# Tuning an antibody against a plant proteinase inhibitor

Our target is a proteinase inhibitor from a flowering plant: MALINCAGKASWPELLGVQGEVAEATVERENTGVGAVIVLEGSIVDAQFRCDRVRIWVDESGIVTRVPQIG

Our starting binder is an antibody Fv: VH: EVQLVESGGGLVKPGGSLKLSCAASGFTFSDYNMSWVRQTPEKRLEWVAMIRRDGSRQYYPDSVKGRFTISRDNAKNTLYLQMSSLRSEDTAMYYCARLSKDAVLDYWGQGTLVTVSA VL: DIQMTQSPASQSASLGESVTITCLASQTINDYLAWYQQKPGKSPQLLIYAADNLADGVPSRFSGSGSGTKFSFKISSLQAEDFVSYYCQQYKRFPFTFGGGTKLEIK

Computed backbone of the complex, before any changes:
């Protein structure tokens, strides 16, 4: 099985508990090869892995609830 | 040059309503999240509302939640704040402000004064 | 909510001196801290973001430092136009919150 090697920073544990808009800005600044997508907890998303995307999961108050990472 | 011009402030009685507008120019308005921030007579700055660039989400502090509504019309390059159930503690200078790509308030308008008094 | 405690509330200084203003956050805000200048009768203007980054066009005599819960703002070689008010603001999470402000007065 091939390991998927994505370029650049792949995970942002430091953004847990940060507002989603700051997290979006930080992710895109620190890895220019990804687009951040804010997703409300409970949303149904596809299972596709992508090297050019970071899902930023937020609660109803807009606070990041999962560690943002490439996928 | 970035310009933000607020209007619609005035004197209103407690329990009343008022709608503020902010006309934006000098930048692509639809690319930026926008905010309202107020400054009380005691010179304290208080964040009032934020809206995402596409209008999809709005955020409020508990002090105004349920009484204030932020909205935007990207076709008209205009930000709004609908205020209702106004109280004396809502008396302040209301500023329109843009959030930069780094999520910081990088440009502020000149403000519009709202006075809530019997 | 994250409280921002700014000190001092006022400060006197002479032209050419240096001053330091402090903000304390009630919990870590990493480096998501901004500093604003407000001249009388005008709106606030961004000076520093991310604790230590100067905004475009801001003179190099302004600087910021700190991370976590303690942040400092320094003005070196004070000029006449610097004797105005300054505010810190955290933007790590909603609600955004500001320090109480520091009014800088000329001796």

H: and L: mark the antibody's heavy and light chains, and residues without a prefix belong to the target. Numbering runs sequentially along each chain. All the structures and changes in binding are computed, and none is measured.

Let's look at the site. It takes in the target's helical residues E14, L15 and E21 to R29, the intervening loop from G17 to Q19, and another loop around G62. The heavy chain meets the charged residues E21, E24 and R29, while the light chain covers V18, Q19 and V22. Each mutant is compared with its parent, the best design so far.

## L:K92→E

The thing to know about L:K92→E is that it weakens the predicted interaction with the target. In CDR-L3, the lysine rests against V18 and shares a backbone-to-backbone hydrogen bond with Q19. With glutamate, no reliable bound structure emerges. Reversing the charge may be costly beside such an acidic site. We keep the lysine.

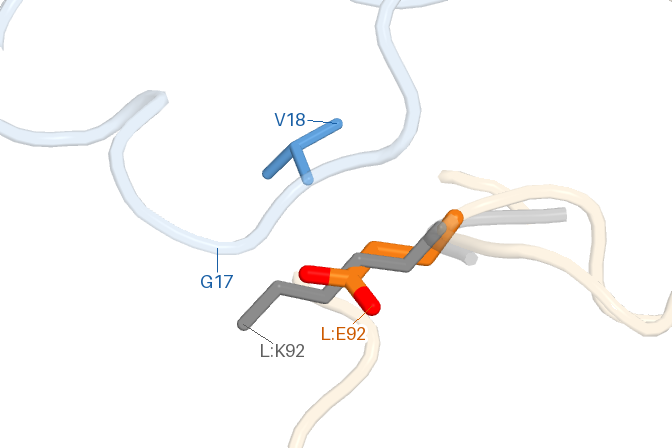
L:K92→E beside G17 and V18, with the old side chain in gray, the new one in orange and target residues in blue. Here and below, any dashes link polar atoms that lie close in one sampled model; a bond that most other predictions lack is treated as absent in the text.

## L:R93→M

The L:R93→M variant shows improved binding in the prediction. This CDR-L3 arginine hydrogen-bonds to the backbone of G17 and leans on I63, whereas methionine only grazes G17, Q19 and I63. Those contacts don't explain the gain, though an uncharged side chain may be easier to shield from water next to I63. This mutant becomes the parent.

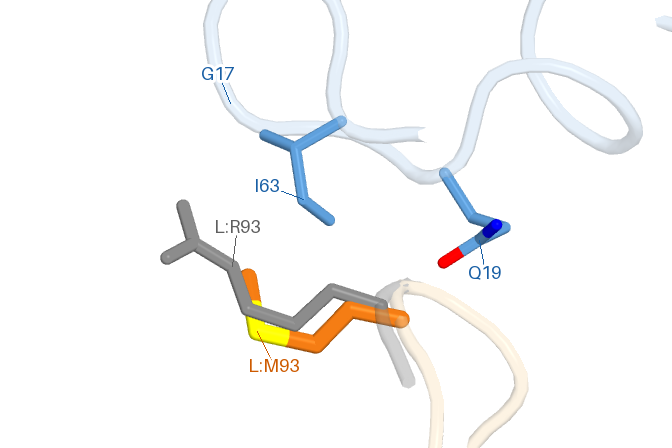
L:R93→M with G17, Q19 and I63.

## L:K92→Y

L:K92→Y makes predicted binding much weaker. The mutant cannot be placed on the target with confidence, so we can't tell what becomes of the lysine's contacts with V18 and Q19. Tyrosine offers plenty of surface, but it is uncharged and far less flexible, and either could matter. The parent stands.

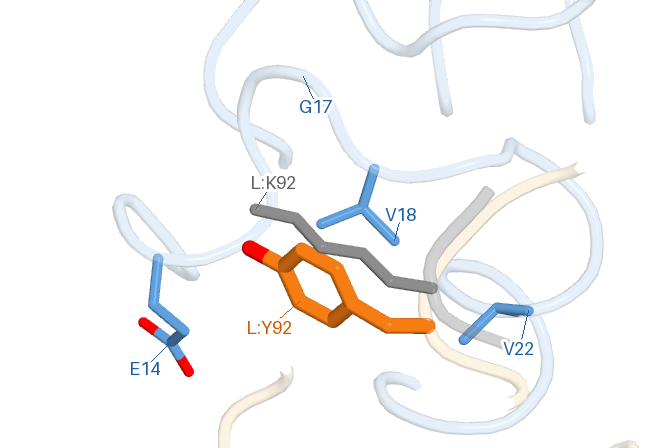
L:K92→Y near E14, G17, V18 and V22.

## L:Y32→T

The thing to know about L:Y32→T is that it greatly weakens the modelled interaction. In CDR-L1, the tyrosine lies across V18 and V22 and hydrogen-bonds to T26. Threonine leaves us without a trustworthy complex. It retains a hydroxyl, but is probably too short to cover those valines. We drop the swap.

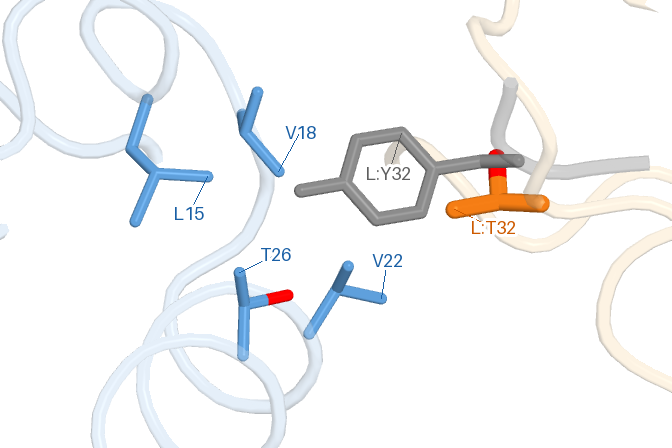
L:Y32→T facing L15, V18, V22 and T26.

## H:Y59→P, L:Y91→P and L:F94→W

The variant with H:Y59→P, L:Y91→P and L:F94→W shows sharply reduced predicted binding. In the parent, H:Y59 of CDR-H2 hydrogen-bonds to E21 and lies against E21 and G62. In CDR-L3, L:Y91 meets V22, while L:F94 rests on Q19 and hydrogen-bonds to it through the backbone.

The mutant's position on the target is uncertain. Prolines could distort the backbone and tryptophan could crowd Q19, but we can't separate these effects. None of the swaps is kept.

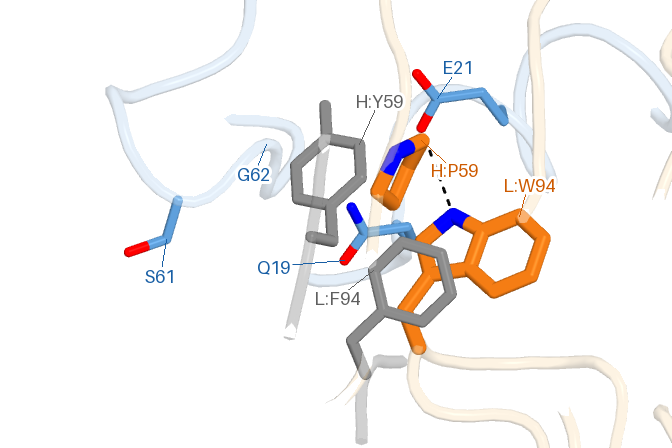
H:Y59→P and L:F94→W around Q19, E21, S61 and G62.

## H:R53→K

H:R53→K makes predicted binding essentially no different. The CDR-H2 arginine forms a salt bridge with E24, while lysine finds no lasting partner. The backbone hydrogen bond from L:F94 to Q19 also drops out. So this salt bridge appears dispensable, perhaps because water competes well for those charges. We stay with the parent.

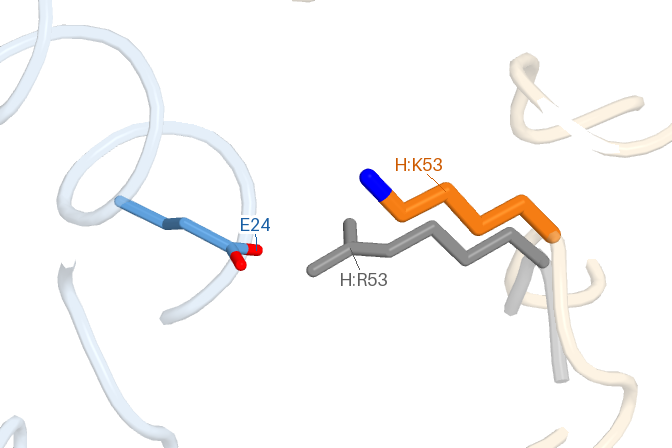
H:R53→K beside E24.

## L:F94→S

The thing to know about L:F94→S is that it strengthens the computed interaction. Serine retains the backbone hydrogen bond to Q19 and trades the ring's packing for a side-chain hydrogen bond to the same residue. A hydroxyl is a natural partner for a glutamine amide.

Elsewhere, L:F96 settles against Q19 and H:R57 hydrogen-bonds to the backbone of D59, so some of the benefit may be indirect. We carry serine forward.

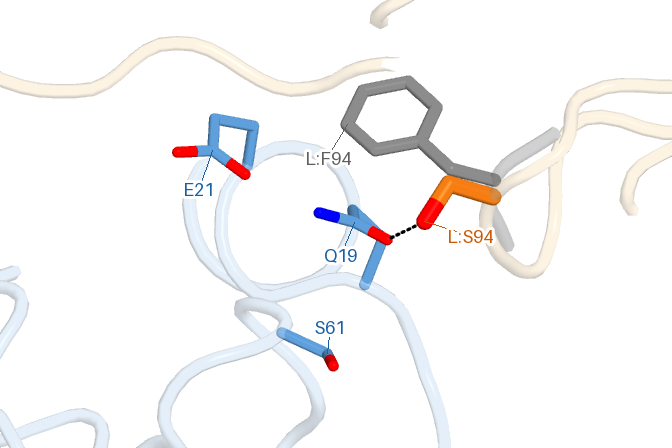
L:F94→S with Q19, E21 and S61.

## H:Y59→N, L:Y32→L and L:Y91→M

The variant with H:Y59→N, L:Y32→L and L:Y91→M shows reduced binding in the model. H:N59 hydrogen-bonds to Q19 and E21 but gives up the tyrosine's packing on E21, S61 and G62. L:L32 still meets V18 and V22, without the bond to T26, and L:M91 only brushes V22.

The arginines rearrange too. H:R53 gains contact with E24 and a salt bridge to E28, while H:R57 leaves D59 and takes over from H:R52 in pairing with E21. Lost aromatic surface is a plausible cause, though we can't blame any one swap. The parent stays.

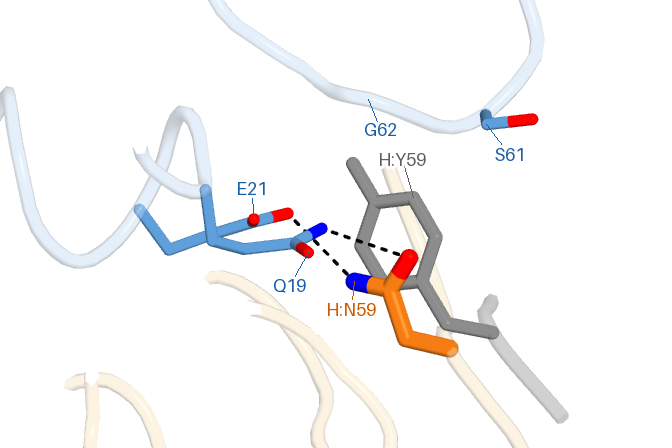
H:Y59→N among Q19, E21, S61 and G62.

## H:R52→Y

H:R52→Y makes predicted binding weaker. This CDR-H2 arginine lies against E21 and forms salt bridges with E21 and E24. Tyrosine touches both and hydrogen-bonds to E24, while H:R57 again leaves D59 for E21. The likely lesson is that a neutral ring is a poor substitute for positive charge between these glutamates. We keep arginine.

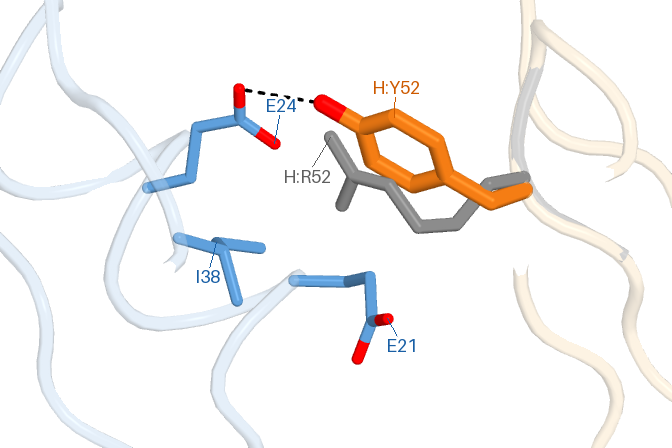
H:R52→Y with E21, E24 and I38.

## L:Y32→F

The thing to know about L:Y32→F is that it strengthens the predicted interaction. Removing the hydroxyl costs the hydrogen bond to T26, but the ring stays on V18 and V22 and now reaches L15 as well. Think back to threonine, which had a hydroxyl and no ring. Together, these mutants suggest that what counts here is covering the hydrophobic patch. This is our new parent.

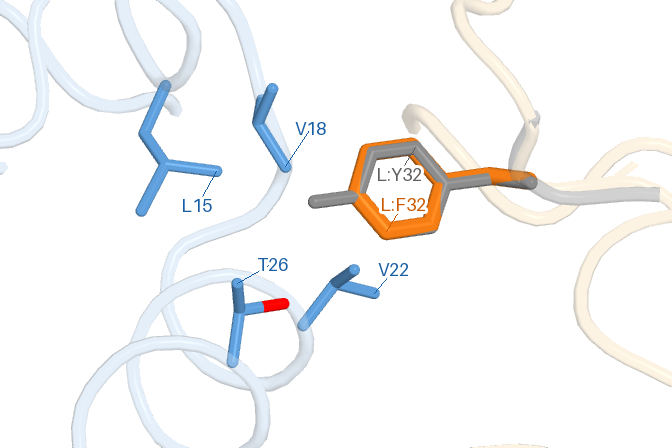
L:Y32→F against L15, V18, V22 and T26.

## H:R52→K, L:M93→K and L:S94→F

The variant with H:R52→K, L:M93→K and L:S94→F shows reduced computed binding. H:K52 still lies against E21, but its salt bridge is to E24 alone. L:K93 rests on I63, bringing positive charge back to that position, and L:F94 retains only the backbone bond to Q19.

Meanwhile, H:Y59 comes away from S61 and G62, and H:R57 releases D59. With so much moving, no single swap is clearly responsible. We set this mutant aside.

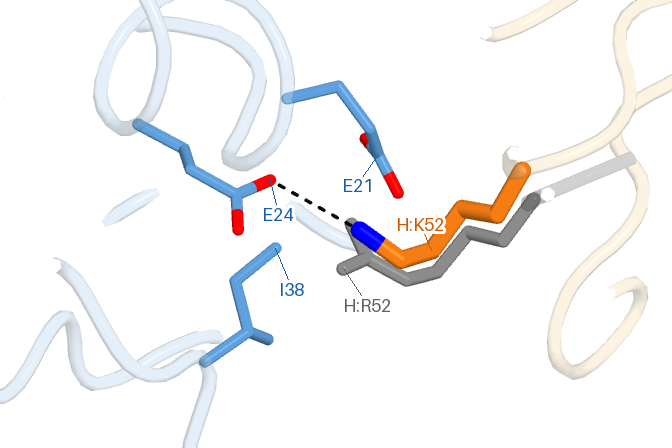
H:R52→K near E21, E24 and I38.

## H:R52→K, H:A103→M and L:S94→F

Combining H:R52→K, H:A103→M and L:S94→F makes predicted binding stronger. In CDR-H3, alanine met only V22, whereas methionine extends across E21 and V22. H:K52 lies against E21 and pairs with it, giving up E24. L:F94 trades serine's side-chain hydrogen bond for packing on Q19 and holds the backbone bond.

H:D102 also packs against R29, although the contacts of H:M50 with E21, H:R53 with E24 and H:R57 with D59 are lost.

Notice that the previous mutant shares two of these swaps. The contrast points to gaining H:M103, retaining L:M93, or both, without isolating either. All three swaps enter the new parent.

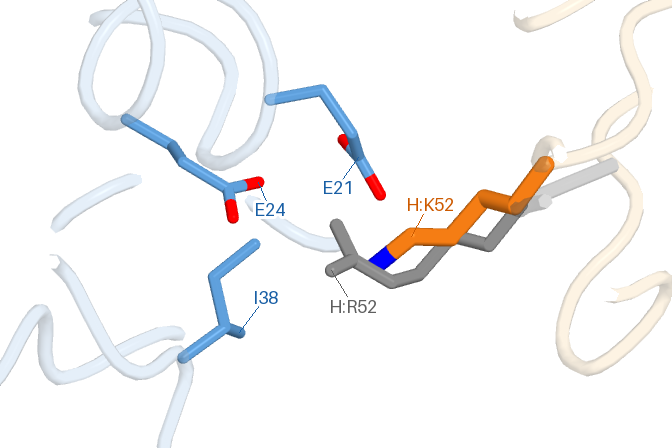
H:R52→K alongside E21, E24 and I38.

## L:K92→Q

The thing to know about L:K92→Q is that it greatly weakens the modelled interaction. Yet glutamine, like lysine, rests on V18 and makes the backbone bond with Q19, so the contacts don't account for the drop. Losing positive charge near an acidic target would fit this result, as well as those for glutamate and tyrosine. Lysine stays.

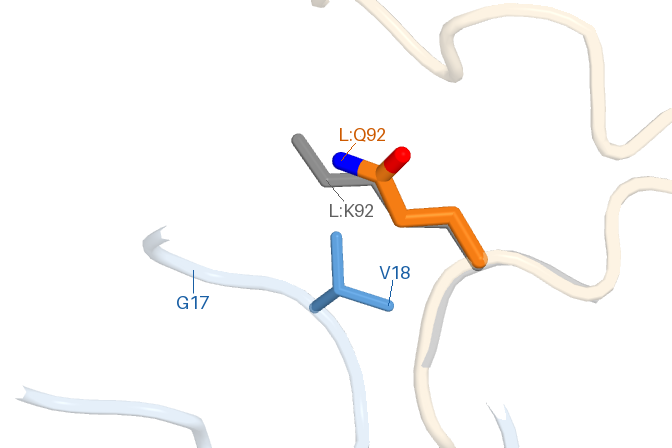
L:K92→Q beside G17 and V18.

## L:F32→I

The L:F32→I variant shows greatly reduced predicted binding. Isoleucine still meets V18 and V22 but no longer reaches L15. Tyrosine also missed L15, so that contact is probably only part of the story. Being hydrophobic seems insufficient here, and the patch appears to prefer a broad, flat ring. We keep phenylalanine.

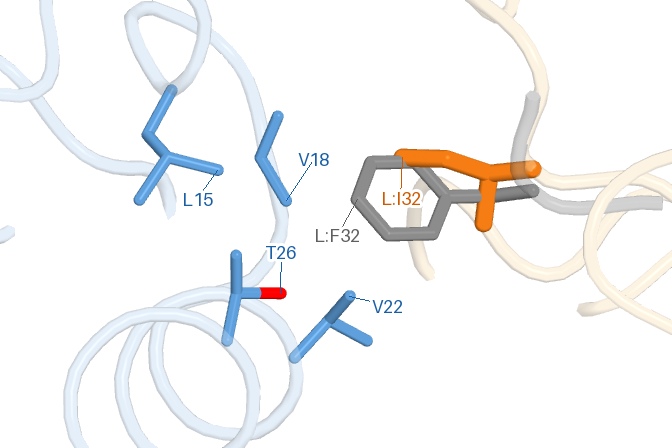
L:F32→I facing L15, V18, V22 and T26.

## L:K92→T

L:K92→T makes computed binding weaker. Again, the contact with V18 and the backbone bond with Q19 survive. Acidic, aromatic and neutral polar replacements have now all fallen short. Each lacks lysine's charge, which suggests a longer-range attraction, although we see no salt bridge to confirm it. The parent is unchanged.

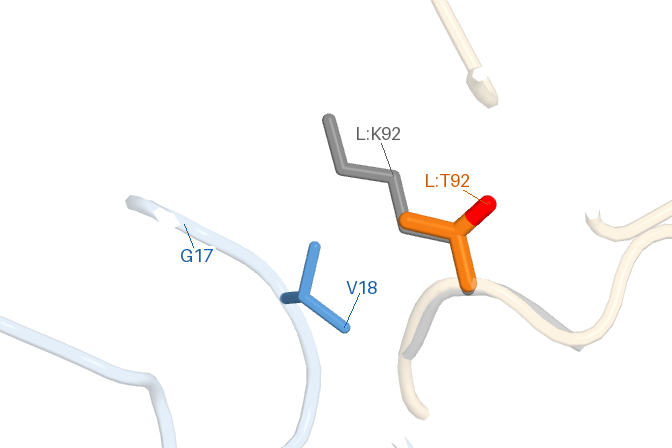
L:K92→T with G17 and V18.

## L:F94→I

The thing to know about L:F94→I is that it severely weakens the predicted interaction. Isoleucine preserves both the packing and the backbone bond at Q19, while H:D102 loses its packing on R29. That hardly explains so large a drop. Serine and phenylalanine have both served here, so the trouble may be isoleucine's branching close to the backbone rather than its size. We discard the swap.

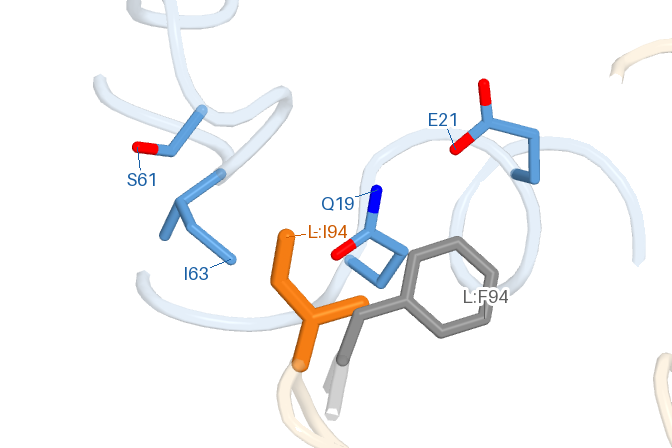
L:F94→I among Q19, E21, S61 and I63.

## L:N30→Q

The L:N30→Q variant shows reduced binding in the prediction. In CDR-L1, either amide hydrogen-bonds to the backbone of E14, so the contacts give no clear reason. Glutamine is longer by a methylene and may pay more to hold itself in place. Asparagine stays.

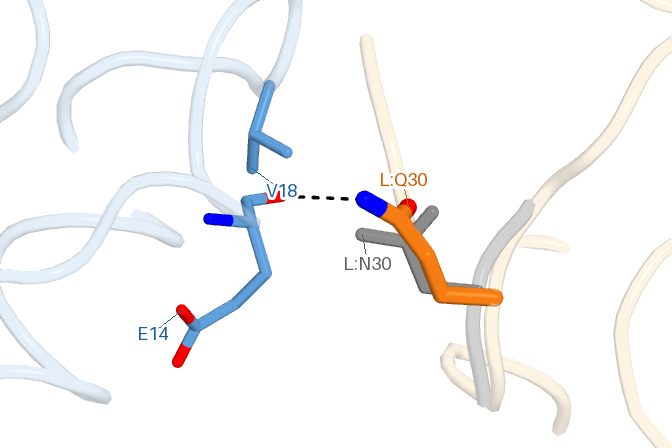
L:N30→Q near E14 and V18.

## L:Y91→W

L:Y91→W makes predicted binding weaker. In this parent, tyrosine only skims V22, and tryptophan presses more fully against it. More contact evidently need not help. The larger ring may crowd neighbouring antibody residues, but that is a guess. We keep tyrosine.

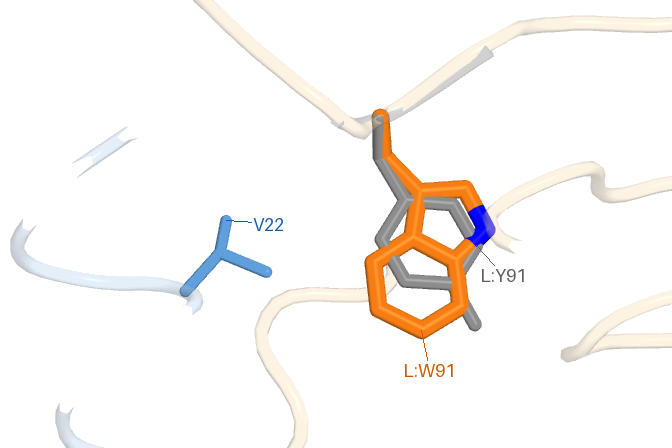
L:Y91→W beside V22.

## The resulting design

The best design overall is the one produced by H:R52→K, H:A103→M and L:S94→F: VH: EVQLVESGGGLVKPGGSLKLSCAASGFTFSDYNMSWVRQTPEKRLEWVAMIKRDGSRQYYPDSVKGRFTISRDNAKNTLYLQMSSLRSEDTAMYYCARLSKDMVLDYWGQGTLVTVSA VL: DIQMTQSPASQSASLGESVTITCLASQTINDFLAWYQQKPGKSPQLLIYAADNLADGVPSRFSGSGSGTKFSFKISSLQAEDFVSYYCQQYKMFPFTFGGGTKLEIK

Relative to the start, it carries H:R52→K, H:A103→M, L:Y32→F and L:R93→M, with L:F94 back to its original identity. It is predicted to bind far better than the starting antibody, and its interface is modelled with confidence.

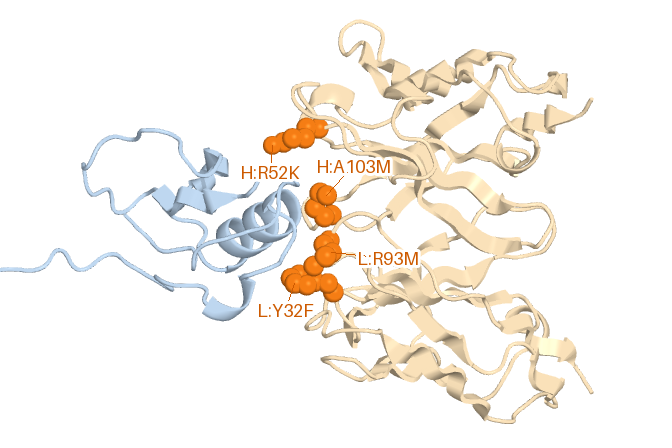
The whole final complex, with the target in pale blue, the binder in pale orange and side chains that differ from the start as orange spheres.

## What this target wants

On the light chain, the predictions favor an aromatic ring at position 32, best of all phenylalanine, over L15, V18 and V22. They favor lysine at 92, methionine over arginine at 93 beside I63, and asparagine at 30 for the backbone of E14. L:K92 and L:F94 hold Q19 through their backbones. Serine beat phenylalanine at 94 in an earlier parent, but was never tried in the final design.

On the heavy chain, they favor a positive residue at position 52 facing E21. The best design also has H:Y59 on E21, H:R57 on the backbone of E60, H:D102 paired with R29, and H:M103 across E21 and V22, though their individual contributions are untested.

The predictions argue against removing the charge of L:K92 or H:R52, putting threonine or isoleucine at L:32, isoleucine at L:94 or tryptophan at L:91, and lengthening L:N30. Above all, they favor side chains of suitable shape and charge over ones that merely keep or add a contact.